Mutating a minibinder against a Nannocystis helix-hairpin-helix protein

The target is a helix-hairpin-helix domain-containing protein from Nannocystis, and the sequence used may be just one domain of it. The site consists of strand segments, their flanking loops and a nearby helix.

Target sequence: MIAALVVALVAWLRPTAPELLVYTACDFAVEVDGVLRCDDEAPRDLAALCGVGSPSLALSHGDAVTRATLCAEATPGPGANGWGRMRGEDLEALAIPVDLNRASASELESLPGIGPELARRIVEGRPYATVDDLDRVRGIGPTRLTAVRPRARVEISGQEP

Starting binder, 63 residues: QYYKGLPISKELFDEMVSIIKNSKHPKKLWKFKKDHENKKGEIQKVKVFMYLRNGEPKFKVEV

This is the structural model for those sequences.
């Protein structure tokens, strides 16, 4: 009798107190039409994004795509209409490394202290053999270089970080 | 019942922020999921995507 009453009371109180919060870090993320998709919810290629018959071109961690525009593109590739990168603050939050020789100007702007003008100068000064070669770019002094170094890389073979 | 437009309590929101801050990867994006009972008594799944920008939580919700 007493055990049955206790079980009934606990059942009535149960759902609101011990709510399970399920959480996980996001290791692969793509922004689709302004909505962030993470891990198994993120399309990994154009076939997953646009459907059967689309090329199996891979999406990259940190990409931002507009489905209607990209899926209608006749010759899709990275940098095509509707295939860009997330905003700089999102790239920074995801700690995505920026390749000084290959990144777009907008991706370079995700680097601390690097605005549109400095990003333009970085592009104009390519190629760089090391991250420290950025010191030759007008406006990039020691303070800025130190801030940029943890997020910057120079990829020589495409296989090395 | 609703905090910052989310169907979650302030206490749960602060817990989400604390989980990110105290994790091994405080600069990553985090996905949180929980069930929420709406005013009609219906259970709906709430997803919150949260990251910290300069220590400040930024978030989006999907219901």
């Amino acid at each position: 009798m007493i055990a049955a009453l206790v079980v009934a009371l606990v059942a009535w109180l149960r759902p609101t107190a011990p709510e399970l919060l399920v959480y996980t870090a996001c290791d692969f993320a793509v922004e689709v039409d302004g909505v962030l998709r993470c891990d198994d919810e993120a399309p990994r290629d154009l076939a997953a994004l646009c459907g059967v018959g689309s090329p199996s071109l891979a999406l990259s961690h940190g990409d931002a795509v507009t489905r209607a525009t990209l899926c209608a593109e006749a010759t899709p590739g990275p940098g095509a209409n509707g295939w860009g990168r997330m905003r700089g603050e999102d790239l920074e939050a995801l700690a995505i490394p920026v390749d000084l020789n290959r990144a777009s100007a907008s991706e370079l702007e995700s680097l601390p202290g690097i605005g549109p003008e400095l990003a333009r100068r970085i592009v104009e000064g390519r190629p760089y053999a090391t991250v420290d070669d950025l010191d030759r770019v007008r406006g990039i002094g020691p303070t800025r270089l130190t801030a940029v170094r943890p997020r910057a890389r120079v990829e020589i073979s495409g296989q090395e970080p | 019942q609703y905090y910052k437009g989310l169907p979650i309590s302030k206490e749960l929101f602060d817990e989400m922020v604390s989980i990110i801050k105290n994790s091994k990867h405080p600069k990553k994006l985090w996905k949180f999921k929980k069930d929420h009972e709406n005013k009609k008594g219906e259970i709906q799944k709430v997803k919150v995507f949260m990251y910290l920008r300069n220590g400040e939580p930024k978030f989006k919700v999907e219901v």

Every structure here is a model, and every verdict on binding is predicted, not measured. Each mutant is compared with its parent, the best design so far. Mutations always name binder residues, and the partners they touch belong to the target.

1. In the binder's helix, I19 packs on target Y23, while E62 in the third strand forms a salt bridge with target R37. Which label fits the predicted effect of I19R/E62Q: beneficial, detrimental or neutral? Result: Detrimental. No reliable pose emerges, and the parent stays. Putting charge at a hydrophobic contact or removing an ion pair could each be responsible.

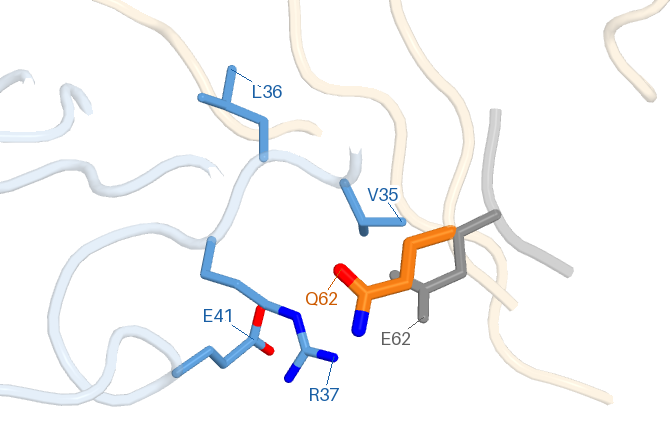
E62Q near target V35, L36, R37 and E41, with the old side chain gray, the new one orange and target residues blue. Each close-up shows one of several predicted models, with close polar atoms joined by dashes; the text goes by what most predictions agree on, which may be fewer bonds.

2. Loop residue K28 pairs with target D27, and third-strand K60 hydrogen-bonds to the backbone of target G34. Would K28H/K60T make the binder better? Result: Probably, yes, and this mutant becomes the parent. H28 packs on target A25 and hydrogen-bonds to the C26 backbone, while T60 has no lasting partner. Binder K27, L29 and K31 gain packing on target A95, C38 and T24, respectively. Closer seating may explain the gain, but neither mutation is isolated.

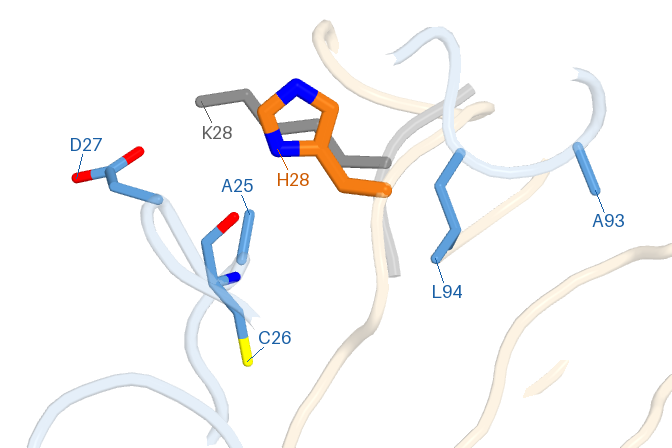
K28H near target A25, C26, D27, A93 and L94.

3. First-strand F32 rests on target L21 and Y23. Second-strand R53 packs on target E89 and A93 and pairs with D90. Is F32Y/R53Q predicted to be deleterious to binding? Result: Yes, strongly, and the model cannot place the binder with confidence. Tyrosine's hydroxyl may suit the hydrophobic patch poorly, and glutamine cannot offset the acidic helix's charge.

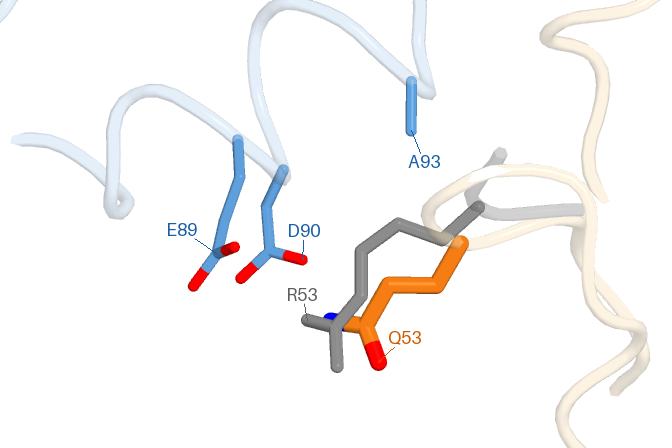
R53Q, laid onto the parent's pose, near target E89, D90 and A93.

4. Helix residue M16 touches target L21. In the first strand, W30 covers target Y23, T24 and A25, while K31 packs on T24, bonds to it backbone to backbone and pairs with D40. Is M16L/W30Y/K31I predicted to be beneficial, detrimental or neutral? Result: Highly detrimental, with no trustworthy pose. Tyrosine may cover less of the target strand than tryptophan does, though the other mutations could contribute.

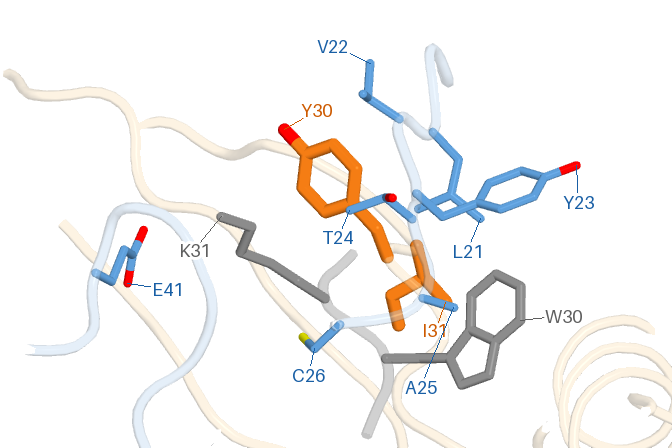
K31I and W30Y, laid onto the parent's pose, near target L21 to C26 and E41.

5. Loop residue L29 makes a backbone hydrogen bond with target C26 and packs on C26, L36 and C38. K31 holds target T24 and D40, and E62 pairs with R37 close to the like-charged E41. Would L29Q/K31R/E62Q improve the binder? Result: Probably not; it looks far worse, and its placement is uncertain. Polar glutamine in L29's hydrophobic niche is one plausible cause.

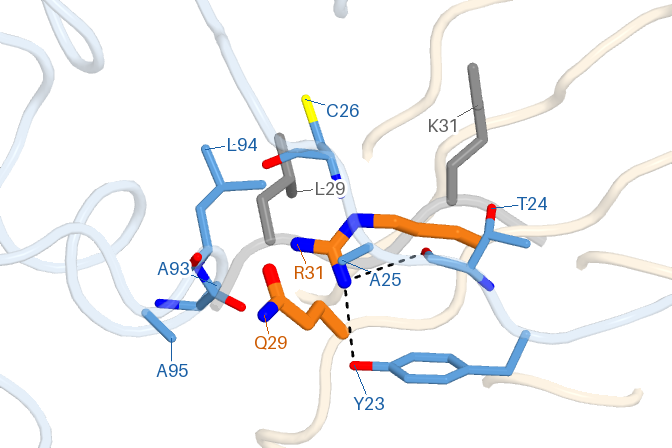
K31R and L29Q near target Y23 to C26 and A93 to A95.

6. Loop residue K27 leans on target A95, K31 contacts T24 and D40, and E62 pairs with R37. Is K27A/K31F/E62A expected to harm binding? Result: Yes, severely. The model finds no convincing pose. Two salt bridges are removed and a bulky ring arrives at the paired strands, so the cause cannot be singled out.

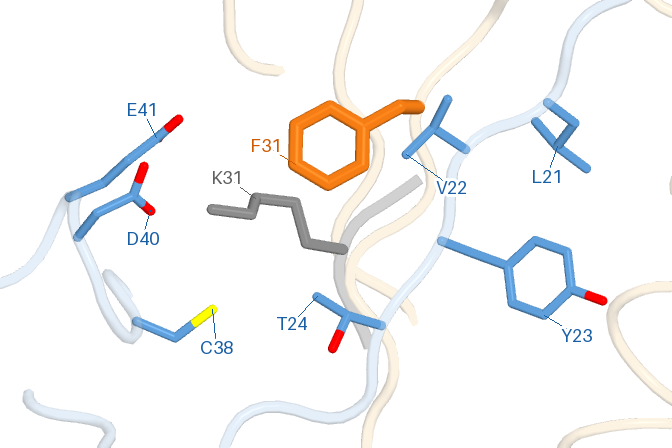
K31F, laid onto the parent's pose, near target L21 to T24, C38, D40 and E41.

7. K31 engages target T24 and D40, while second-strand K45 has no regular partner. Y51, on that same strand, packs on target L36, A93 and L94 and hydrogen-bonds to D90. Is the prediction for K31L/K45H/Y51R beneficial, detrimental or neutral? Result: Strongly detrimental, with no dependable pose. Arginine is probably a poor substitute for a ring lying among hydrophobic side chains.

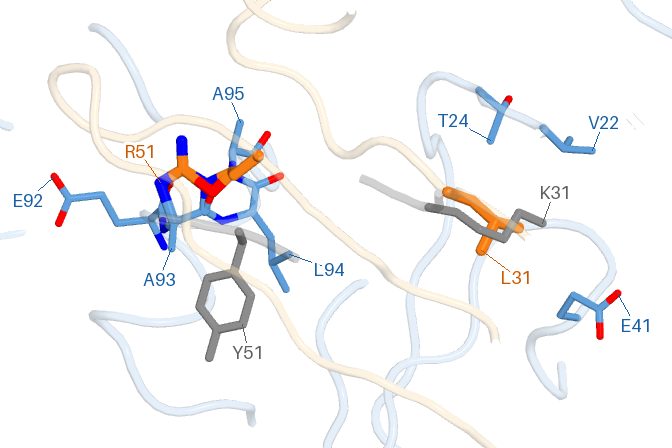
K31L and Y51R near target V22, T24, E41 and E92 to A95.

8. K27 touches target A95, F32 sits on L21 and Y23, and second-strand L52 only grazes A93. Would K27E/F32Y/L52F give a better binder? Result: Probably not; it looks much worse and cannot be placed reliably. F32Y is shared with mutant 3, which casts suspicion on the hydroxyl, although E27 also adds negative charge near an acidic surface.

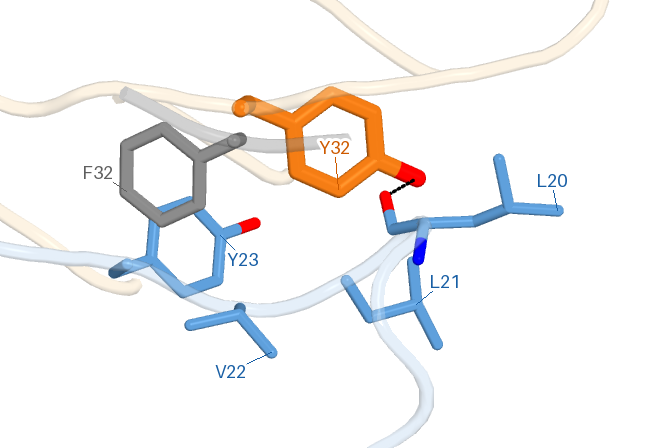
F32Y near target L20, L21, V22 and Y23.

9. W30 spans target Y23 to A25, and Y51 contacts L36, D90, A93 and L94. Is W30Y/Y51N predicted to be deleterious? Result: Yes, greatly so, and the pose is unresolved. Both side chains shrink, probably giving up packing on both the target's strands and its helix.

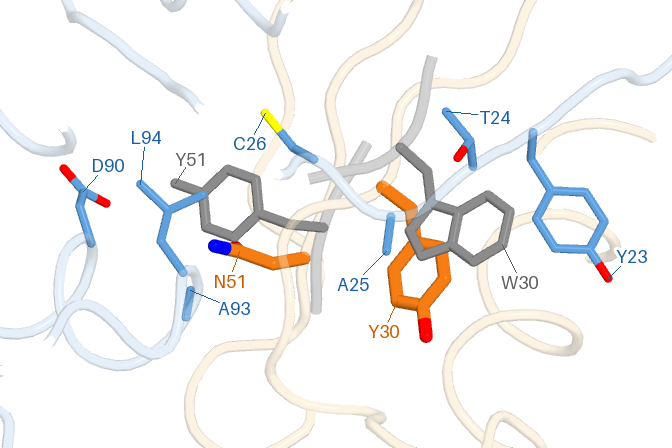
W30Y and Y51N near target Y23 to C26, D90, A93 and L94.

10. Loop residue H25 packs on target A25. K31 has its backbone bond and packing with target T24 and its salt bridge with D40. Which predicted label suits H25I/K31L: beneficial, detrimental or neutral? Result: Beneficial, and this is the new parent. I25 still touches target A25, L31 keeps only the backbone bond, and binder Y51 gains packing on target D90. The D40 bridge appears dispensable, but the contacts do not explain the gain. Mutant 7, which also carried K31L, may have suffered from its other mutations.

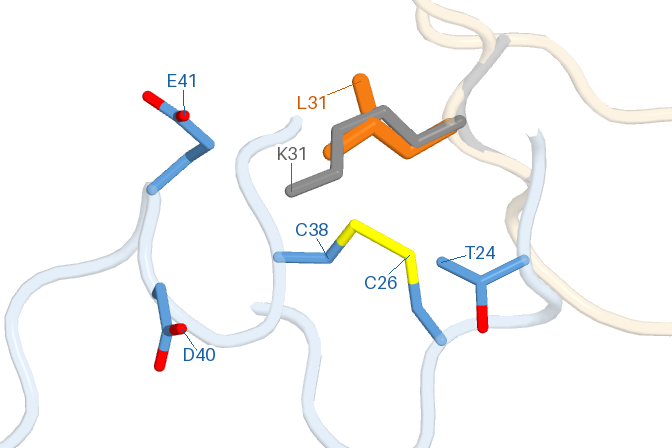
K31L near target T24, C26, C38, D40 and E41.

11. First-strand K34 merely brushes target E19, L20 and L21, and T60 now rests on V35. Would K34F/T60K help? Result: Probably not; it looks far worse. F34 packs on target L21, and K60 bonds to the G34 backbone again. Binder L12 and L31 gain packing on target P18 and C38, but F49 loses E41 and K47 approaches the like-charged R37. That rearrangement may outweigh the additions.

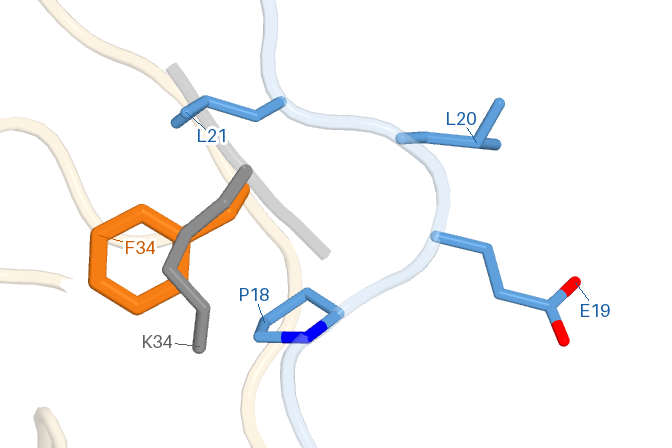
K34F near target P18, E19, L20 and L21.

12. H28 lies against target A25, and T60 against V35. Is H28K/T60K expected to be deleterious? Result: Yes, markedly. K28 has no stable contact, while K60 packs on target L36 and pairs with D90. Binder L31 and F49 gain target C38 and L36, but I25, L29 and F49 lose A25, C38 and E41, respectively. T60K is common to this mutant and the previous one, suggesting that the long lysine unsettles the interface.

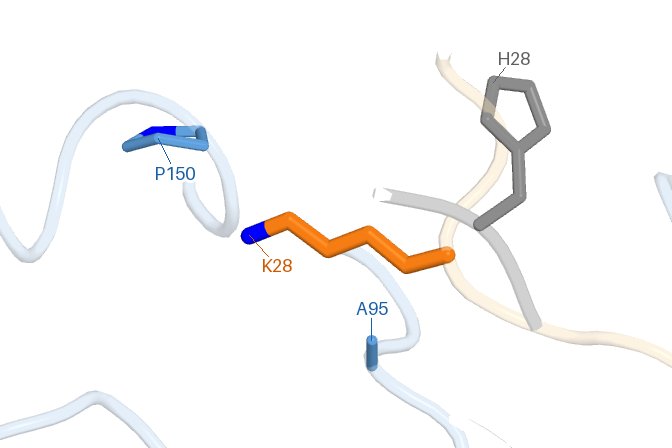
H28K, with the parent laid onto the new pose, near target A95 and P150.

13. I25 touches target A25, K27 now touches A93, and F32 covers L21 and Y23. Is I25L/K27M/F32K predicted to be beneficial, detrimental or neutral? Result: Very detrimental, with no credible pose. Lysine puts charge where a ring met hydrophobic partners, a likely cost, though it is not tested alone.

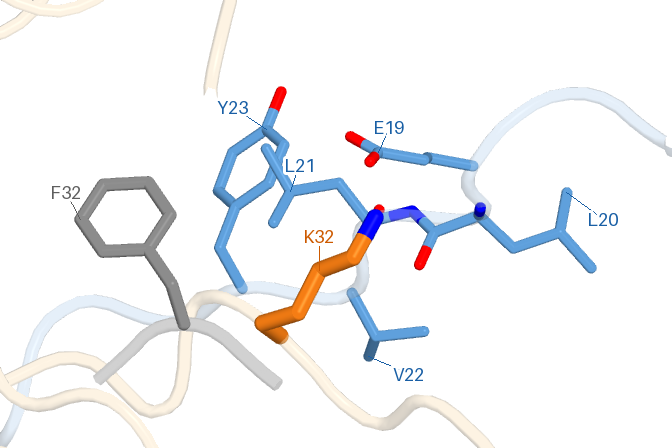
F32K, laid onto the parent's pose, near target E19 to Y23.

14. First-strand K33 bonds backbone to backbone with target V22, while Y51 packs on L36, D90, A93 and L94 and hydrogen-bonds to D90. Would K33R/Y51S make a better binder? Result: Probably not; it looks much worse, and no firm pose is found. Arginine could keep a backbone bond, so losing the ring at 51 seems the likelier cause, consistent with mutants 7 and 9.

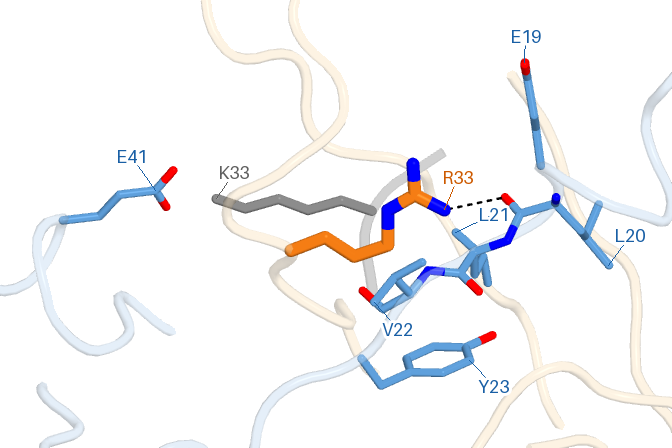
K33R near target E19 to Y23 and E41.

15. I25 and H28 both pack on target A25, and K34 skims E19 to L21. Is I25H/H28K/K34F predicted to be deleterious? Result: No; it is advantageous and becomes the parent. H25 hardly reaches target A25, but K28 packs there and pairs with D27, and F34 packs on L21. The added ion pair and hydrophobic contact may both help. H28K and K34F each fared badly alongside T60K, which further implicates lysine at 60.

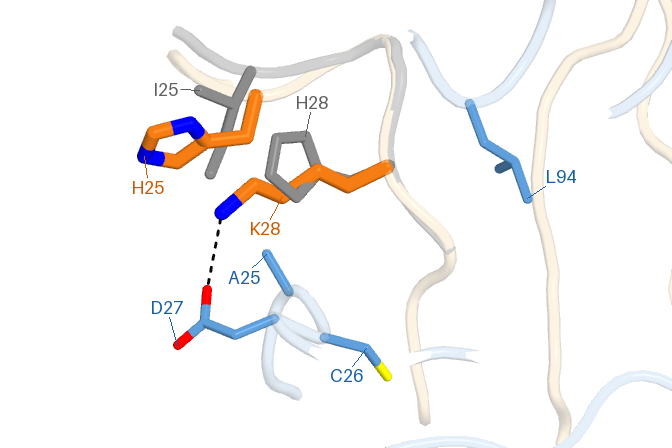
H28K and I25H near target A25, C26, D27 and L94.

16. First-strand D35 grazes target L20. Second-strand F49 packs on target R37, C38 and E41, and E62 pairs with R37 near E41. Is the expected effect of D35K/F49L/E62N beneficial, detrimental or neutral? Result: Detrimental. K35 gains a salt bridge and backbone bond with target E19 and packs on E19 and L21. L49 sits on target L36 and C38, and N62 loses its ion pair. Binder L12 and F32 leave target L21, and L29 leaves C38. New contacts around target P18 to L21 apparently fail to repay these losses.

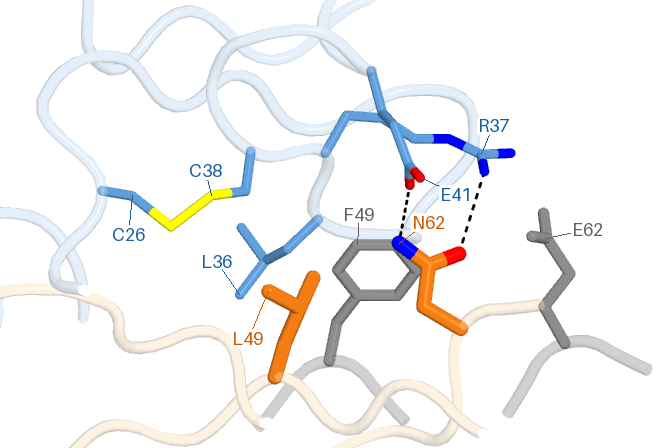
F49L and E62N near target C26, L36, R37, C38 and E41.

17. K27 packs on target A93 and hydrogen-bonds to the E92 backbone. L29 bonds to target C26 and nestles against C26, L36 and C38, and second-strand K47 packs and pairs with E41. Would K27I/L29M/K47R improve binding? Result: Probably not; it looks far worse, with no secure pose. Isoleucine lacks lysine's side-chain hydrogen bond donor, and the niche at 29 may prefer leucine's shape, but these effects are not separated.

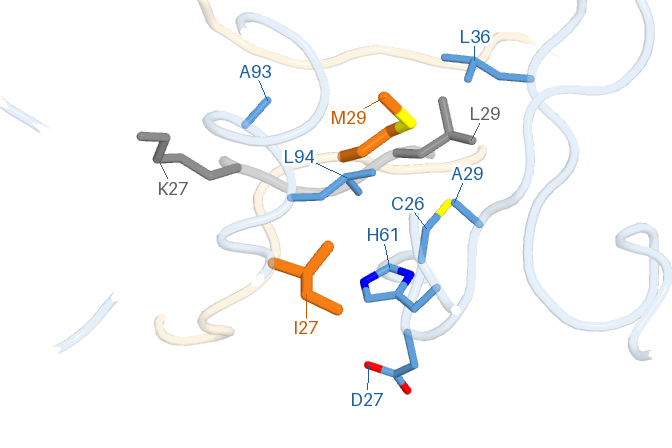
L29M and K27I near target C26, D27, A29, L36, H61, A93 and L94.

The best design is mutant 15, which has a confidently modelled interface and is predicted to bind far better than the start. Positions 25 and 28 have reverted, leaving K31L/K34F/K60T as the net change.

Final sequence: QYYKGLPISKELFDEMVSIIKNSKHPKKLWLFKFDHENKKGEIQKVKVFMYLRNGEPKFTVEV

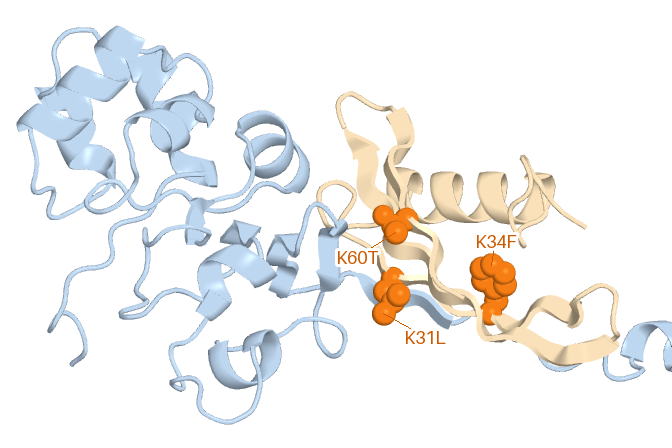
The final complex, with the target pale blue, the binder pale orange and side chains that differ from the start as orange spheres.

The predictions favor a binder that pairs with the target's strand, through backbone bonds from binder 29, 31 and 33 to target C26, T24 and V22. Around that pairing they favor hydrophobic side chains: L29 against target C26, L36 and C38, W30 over Y23 to A25, and F32 and F34 on L21, supported by helix residues L12 and I19. Leucine serves at 31 without a salt bridge. On the second strand, the models favor rings, with F49 on target R37, C38 and E41, and Y51 between L36 and the helix.

Complementary charges surround this core: binder K28 with target D27, K33 and K47 with E41, R53 with E89 and D90, and E62 with R37. At 60, the predictions prefer a small threonine on target V35 to lysine. They disfavor mutants that shrink the rings at 30, 49 or 51, add polarity at 19, 29 or 32, replace K27 or neutralize E62. Because every mutation comes with others, each of these preferences remains an inference.